# Mutating a nanobody against a DUF6194 protein

The target was a DUF6194 domain-containing protein from Actinomycetes.

Target sequence: MPDDDPQPPADAPAEAPDDAPDDAPDNAPGGALGVDDVLHHASLLPGVVVETAAEGSDAPAAAWGDSFVTYDPDGTADRSRWQPFATVVTSDYPGFDESSRLDRPGVFRVNLGVGRELFAELLGYPPAAAAEHAGEVDPATSDVWLPHPAYAAQGWVAVVRPGARTGERLRRLLEQTHARAAARYRRG

Starting nanobody, numbered sequentially rather than by an antibody scheme: QWQLVESGGGLVQAGGSLRLSCTASGFTFSDKDMGWYRQTAGNEREWVALIKTDGNTFYADSVKGRFTISRDNAKNTVYLQMNSLKPEDTAVYYCTAGNSVPHPIIGIKYWGQGTPVTVSS

Computed backbone of the complex, before any changes:
């Protein structure tokens, strides 16, 4: 059994091991997804390009390990129109995006630009109300749908360590955001 | 074609201030996130600050509280006010413009030529 210590307040000296020890299996909901599972599912969608920032790419070292899912059916790599509809991030960006505490071993967050309607369906409020709802759920909580810590107002949702609670919906959302991205690409 | 032209760099004593400017042309300025990076000799470029199309700002921890990024869409110009400068702020500073994506680094499309800043001790 993990320790029986109660959850500490935000300013307590104790660790916050409520649902995330150093290993994923015991605290992960059954059916935990890895980064590769998420990226593989996305890569099967028509016209999708998955790019992972790594040593040897054009990406700066601070971005290594992060992945970007775009709709680029023509394979042009046109950076002027480049817009991911989903991302997978594996580390914190101090000063920008650090509230999910992604600098823990094996922890990652999937982010999806689902838009206004799906955002409200998932979270129960529109993107415009995101600031009013900030703090209702700890952004580091695994396997629950969250407003994106920095981009909720733009219709982005997130899930830390997706698993049994969120994994099936995540697959459907990847398909729905893909369809949205494809429709926008064809119009424009 | 497109341009990003930095100005305002130079030599300053530690504790001093400088204001960098970057004027853009050849693309729709108001549609781009604007930012600043810096580079010391022999090192990779380091993110400094970002101002998004909606006006929200973000800073690297090393400069937070000392540097302020701002933009003037009417002048196609982004600024970096640098206060309380330290010798370790010595670098070439690059203006950047990129598509608005939920990532502080990836999405940069345009880089300026850079403006050197030297902070003497």
């Amino acid at each position: 059994m993990p320790d029986d210590d109660p959850q500490p307040p935000a300013d307590a000296p104790a660790e916050a091991p409520d649902d995330a020890p150093d290993d994923a299996p015991d605290n992960a909901p059954g059916g935990a997804l890895g980064v590769d599972d998420v990226l593989h599912h996305a890569s099967l969608l028509p016209g999708v390009v998955v790019e992972t920032a790594a040593e040897g790419s054009d990406a700066p070292a601070a971005a290594w390990g992060d992945s970007f899912v775009t709709y680029d059916p023509d394979g042009t790599a046109d950076r002027s129109r480049w817009q991911p509809f989903a991302t997978v991030v594996t580390s914190d960006y101090p000063g920008f995006d650090e509230s999910s505490r992604l600098d823990r071993p094996g922890v990652f967050r999937v982010n999806l630009g689902v838009g206004r309607e799906l955002f409200a369906e998932l979270l129960g409020y529109p993107p415009a109300a995101a600031a009013e709802h900030a703090g209702e759920v700890d952004p580091a909580t695994s396997d629950v749908w969250l407003p994106h810590p920095a981009y909720a107002a733009q219709g982005w949702v997130a899930v830390v360590r997706p698993g049994a609670r969120t994994g099936e919906r995540l697959r459907r959302l990847l398909e729905q955001t893909h369809a949205r991205a494809a429709a926008r690409y064809r119009r424009g | 074609q497109w341009q990003l032209v930095e100005s305002g760099g130079g030599l300053v004593q530690a504790g001093g201030s400088l204001r960098l400017s970057c004027t853009a042309s050849g693309f729709t300025f108001s549609d781009k996130d604007m930012g600043w990076y810096r580079q010391t000799a022999g090192n990779e470029r380091e993110w400094v600050a970002l101002i998004k199309t909606d006006g929200n700002t973000f800073y690297a921890d090393s400069v937070k509280g000392r540097f302020t990024i701002s933009r003037d869409n009417a002048k196609n110009t982004v600024y970096l006010q640098m206060n309380s400068l330290k010798p370790e702020d010595t670098a070439v500073y690059y203006c950047t413009a990129g598509n608005s994506v939920p990532h502080p680094i990836i999405g940069i499309k345009y880089w300026g030529q850079g403006t050197p800043v030297t902070v003497s001790s």

All structures and binding effects described here came from computation, not from experiment.

## 1. Y59→W

The nanobody's Y59, in CDR2, only grazed target P94 and G95. Tryptophan there was computed to be neutral, and the starting design remained the baseline. The larger ring also brushed target F96, while binder V101 lost its backbone hydrogen bond to target Y151. The position was probably too peripheral for extra aromatic surface to matter.

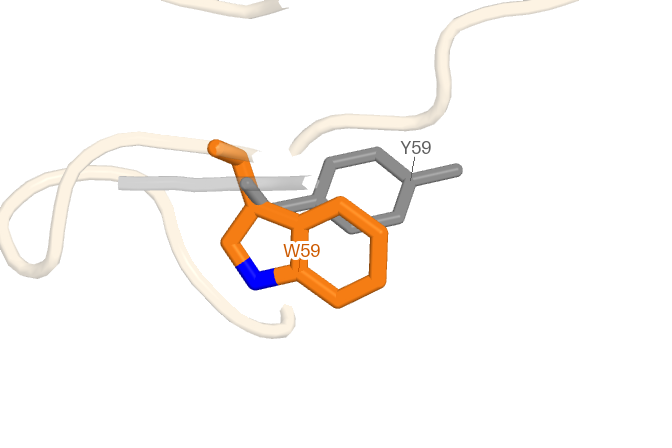
Y59→W, with the old side chain gray and the new one orange; target residues, blue in close-ups, are too distant to appear here. Only one of the repeated predictions is pictured each time, with dashes for its possible hydrogen bonds; the description keeps to bonds found in a majority of the models.

## 2. I106→W

In CDR3, I106 rested against target A59, A63, F68 and W82. Enlarging it to tryptophan made no appreciable difference to predicted binding, so isoleucine stayed. The indole kept most of those partners, exchanging target A63 for A53 and P60, and a hydrogen bond to target Q83 passed from binder S100 to N99. Gains and losses seemed to cancel.

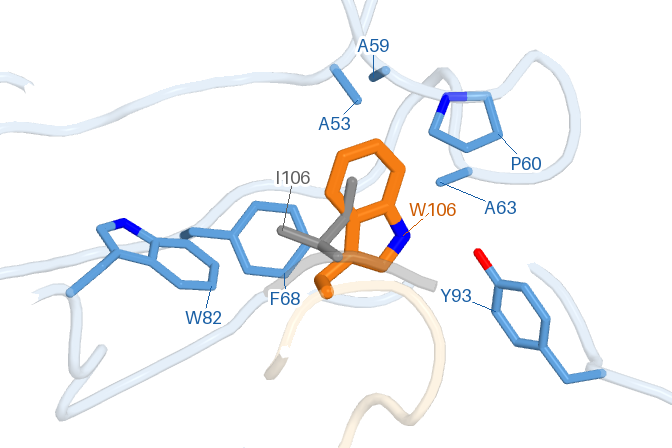
I106→W among target A53, A59, P60, A63, F68 and W82.

## 3. Y59→K

This candidate put lysine in place of binder Y59, at the fringe of target P94 and G95. The mutation was computed to be neither favorable nor unfavorable and was not kept. Lysine skimmed the same residues, suggesting that neither charge nor aromaticity counted for much there.

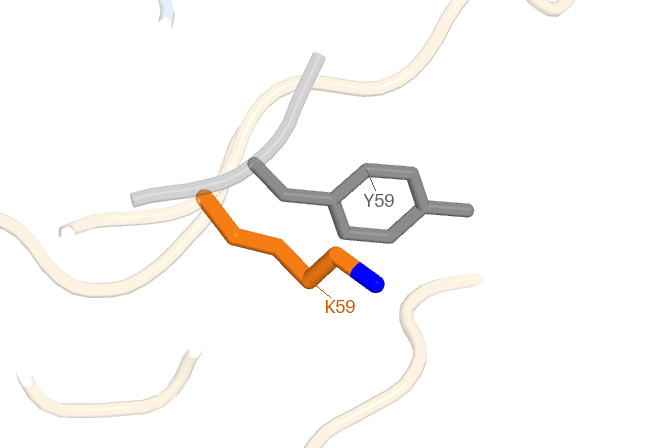
Y59→K, with no target residue near enough to be drawn.

## 4. I106→V

Valine shortened binder I106, which lay against target A59, A63, F68 and W82. The computed effect was negligible, and the baseline stood. Valine lost the alanines but still met F68 and W82, which may have been the contacts that mattered. Nearby, binder H103 settled against target D66, and binder S100 lost its backbone hydrogen bond to target Q83.

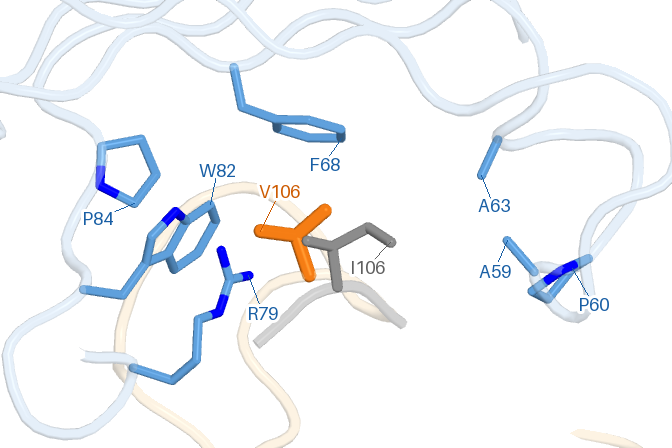
I106→V with target A59, A63, F68, W82 and their neighbors.

## 5. H103→S

H103, in CDR3, hydrogen-bonded to target D66 and Y93 and leaned on F68 and Y93. Its replacement by serine was computed to be favorable, and this candidate became the baseline.

Serine retained the F68 contact and the Y93 hydrogen bond but gave up D66. Elsewhere, binder D33 gained a hydrogen bond to target Y151, while the backbone of binder S100 released target Q83. A smaller polar side chain may have let the loop seat more comfortably, outweighing the lost bonds.

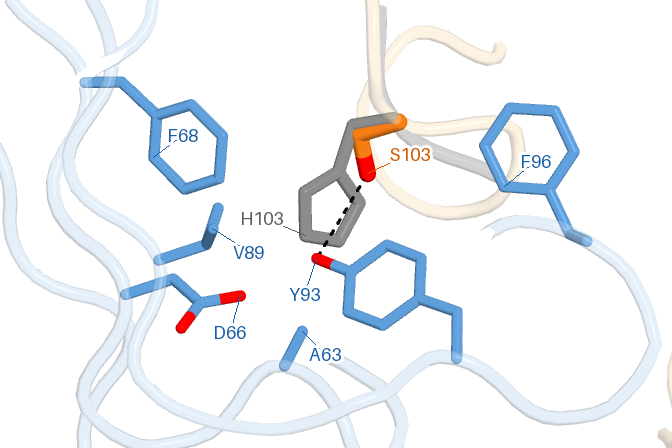
H103→S near target D66, F68, Y93 and F96.

## 6. D33→E

Glutamate lengthened D33, the CDR1 residue now hydrogen-bonded to target Y151. Predicted binding held level, so aspartate was retained. Glutamate kept the bond and also pressed against the tyrosine, but binder N99 lost its hydrogen bond to the backbone of target W82. Either carboxylate could apparently serve Y151.

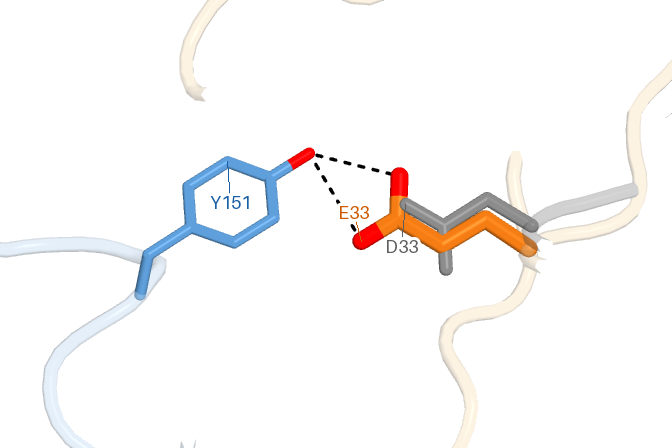
D33→E beside target Y151.

## 7. K52→W

K52, in CDR2, lay along target Y151 and hydrogen-bonded to Q154 and the backbone of A150. Tryptophan was computed to be strongly unfavorable and was discarded. The complex could not be modelled reliably, leaving no new contacts to interpret. Plausibly, a rigid indole was too bulky for a space that had accepted a flexible lysine.

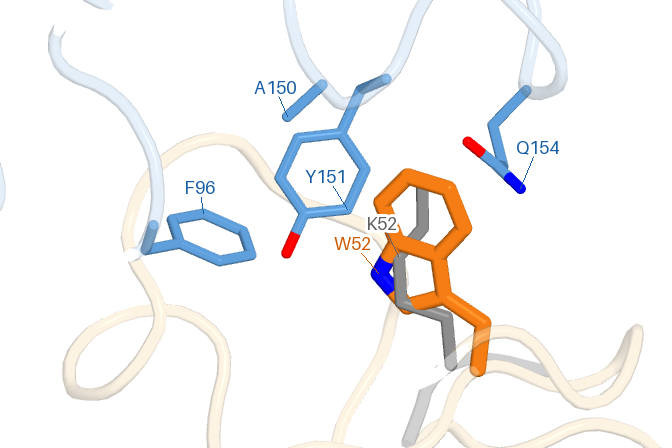
K52→W with target F96, A150, Y151 and Q154.

## 8. S100→R

Arginine replaced S100, a CDR3 residue in only glancing contact with target Q83, Y151 and Q154. The computed result was markedly unfavorable, leaving the baseline unchanged. R100 made a backbone hydrogen bond to Q83, and the binder's framework Y37 met target P60. Those gains did not explain the penalty; perhaps a long, charged side chain was hard to accommodate in this part of the loop.

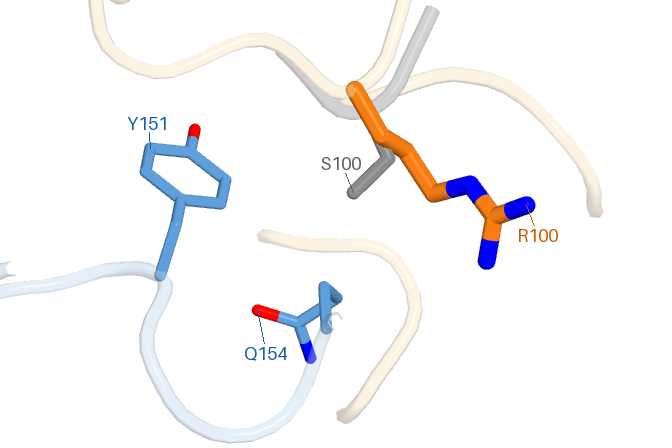
S100→R near target Y151 and Q154.

## 9. P102→W

The nanobody's P102, in CDR3, nestled among target H148, Y151 and W156. Mutation to tryptophan was computed to be highly unfavorable, and proline stayed. No trustworthy binding arrangement emerged. Proline both restrains a loop and sits well against aromatic rings, and the much larger residue probably disrupted that fit.

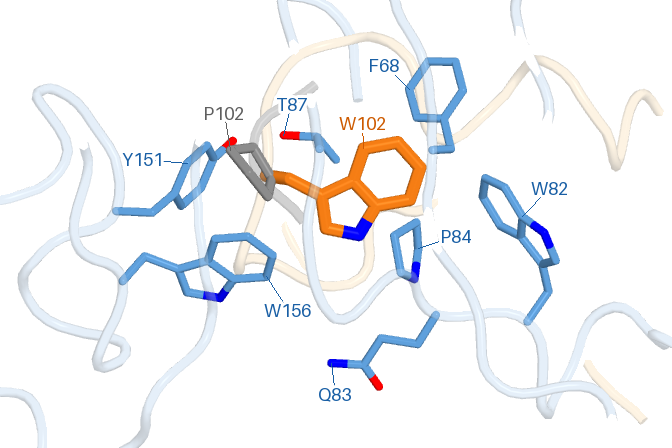
P102→W with target F68, W82, P84, Y151, W156 and nearby residues.

## 10. L50→M

Methionine took the place of L50, which contacted target F96 from CDR2. This was computed to be essentially neutral and was not carried forward. Methionine still met F96, although binder I106 drew away from target A63. The phenylalanine seemed to accept either medium-sized hydrophobic partner.

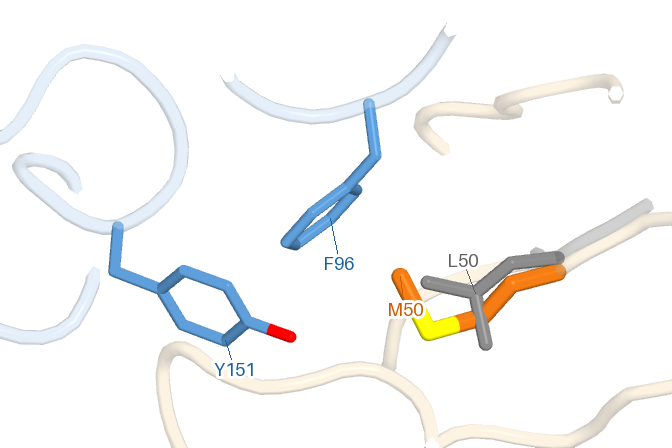
L50→M beside target F96 and Y151.

## 11. K52→I

Binder K52, lying on target Y151 and bonded to Q154 and the A150 backbone, was changed to isoleucine. The mutation was computed to be strongly favorable and joined H103→S in the baseline.

Isoleucine kept the Y151 contact without lysine's hydrogen bonds, and target Q154 switched its hydrogen bond from binder D54 to T53. A compact hydrophobic group probably covered the tyrosine without the cost of partly burying a charge.

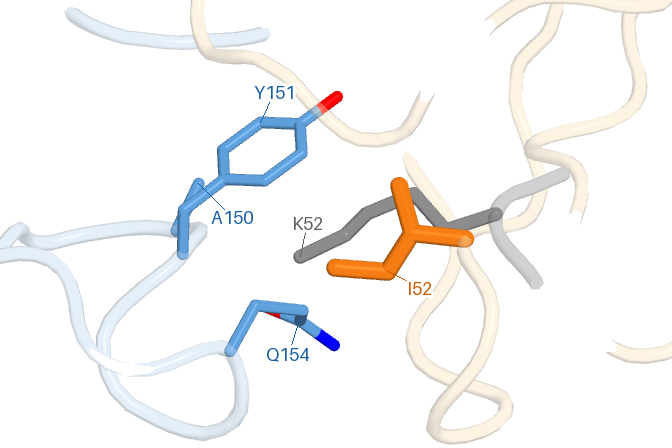
K52→I with target A150, Y151 and Q154.

## 12. S100→K

In the new baseline, binder S100 lightly brushed target Y151, Q154 and W156. Lysine there was computed to be unfavorable, so serine remained. Like arginine, it formed a backbone hydrogen bond to target Q83, which could not account for the decline. Together, these candidates suggested that long, positive side chains suited the position poorly.

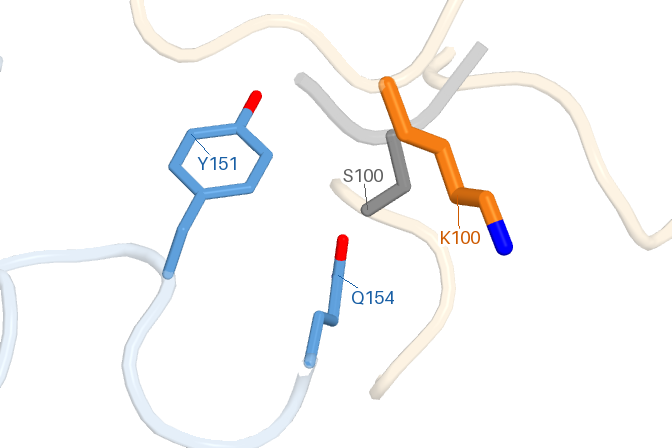
S100→K near target Y151 and Q154.

## 13. I52→T

Threonine was substituted for binder I52, which sat against target Y151. The computed effect was unfavorable, and isoleucine was kept. Threonine still touched Y151, so the partner alone did not explain the difference. Both residues are β-branched, but the smaller, more polar threonine likely offered the ring less hydrophobic surface.

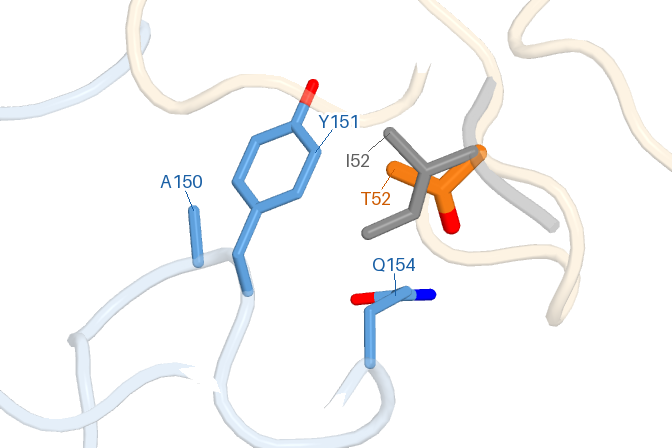
I52→T with target A150, Y151 and Q154.

## 14. I52→L/P102→I

This candidate altered both binder I52, on target Y151, and binder P102, which now contacted target N111, H148, Y151 and W156. The pair was computed to be unfavorable, and neither mutation was adopted.

L52 touched target A150 and Y151, whereas I102 left proline's partners for target W82, Q83 and P84. Binder V101 shifted from target P84 onto Y151 and Q154, losing its backbone hydrogen bond to Y151, and binder F58 lost target A150. The CDR3 rearrangement was a plausible cause, but neither mutation was tested alone.

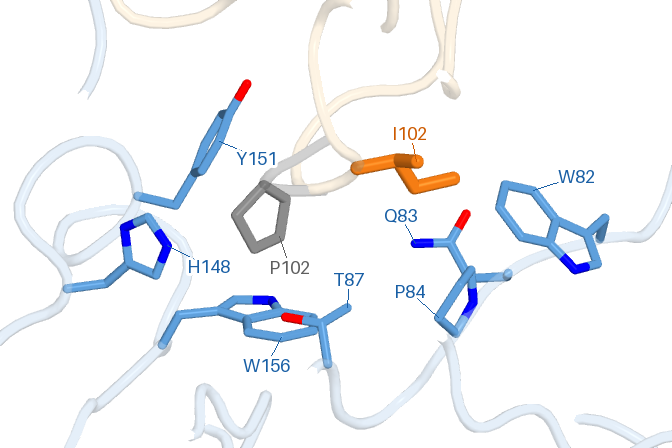
P102→I among target W82, Q83, P84, H148, Y151 and W156.

## 15. G98→K/V101→H

Both mutations fell in CDR3, where G98 had no consistent target contact and V101 touched target P84 and W156 while hydrogen-bonding through its backbone to Y151. Together they were computed to be favorable, and both entered the baseline.

H101 preserved valine's contacts and added a hydrogen bond to the backbone of target P84, while K98 only grazed target Y151. Binder I105 left target P60 and took over target F68 from binder I106, and binder P104 lost target F96. Histidine's combination of ring packing and hydrogen bonding may have helped, but its contribution could not be separated from lysine's.

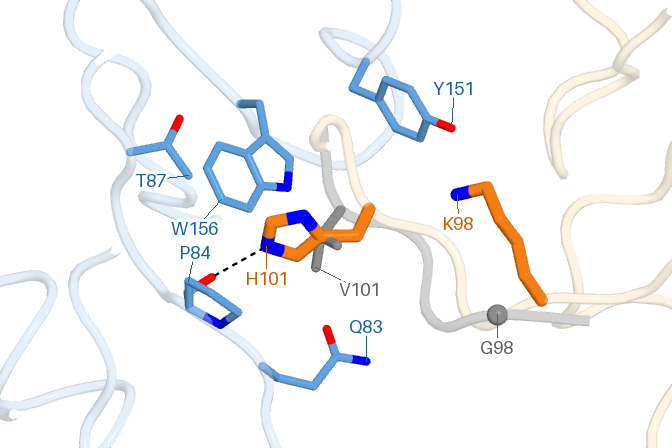
G98→K/V101→H with target Q83, P84, T87, Y151 and W156.

## The final design and what the predictions favored

The best design carried K52→I/G98→K/V101→H/H103→S. It was computed to be far more favorable than the start, with a confidently modelled interface.

Final sequence: QWQLVESGGGLVQAGGSLRLSCTASGFTFSDKDMGWYRQTAGNEREWVALIITDGNTFYADSVKGRFTISRDNAKNTVYLQMNSLKPEDTAVYYCTAKNSHPSPIIGIKYWGQGTPVTVSS

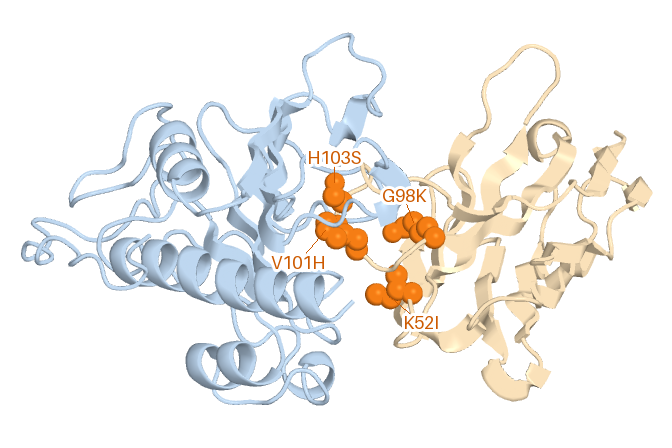
The final complex, with the target pale blue, the nanobody pale orange and the mutated side chains as orange spheres.

The predictions favored a binder gathered around target Y151, with a carboxylate at binder position 33, a compact hydrophobic isoleucine at 52, and proline at 102, which also met target H148 and W156. Hydrophobic contacts extended the interface, with binder L50 and F58 on target F96, P104 on target Y93, I105 on target F68 and W82, and I106 on W82. Within CDR3, the predictions preferred serine to histidine at 103, and favored K98 and H101 as a pair.

Binder positions 50, 59 and 106 tolerated the substitutions tried without benefiting. The predictions argued against tryptophan at 52 or 102, threonine in place of I52, and long, positive side chains at 100. Overall, they seemed to reward a close fit to the target's aromatic residues more than added bulk.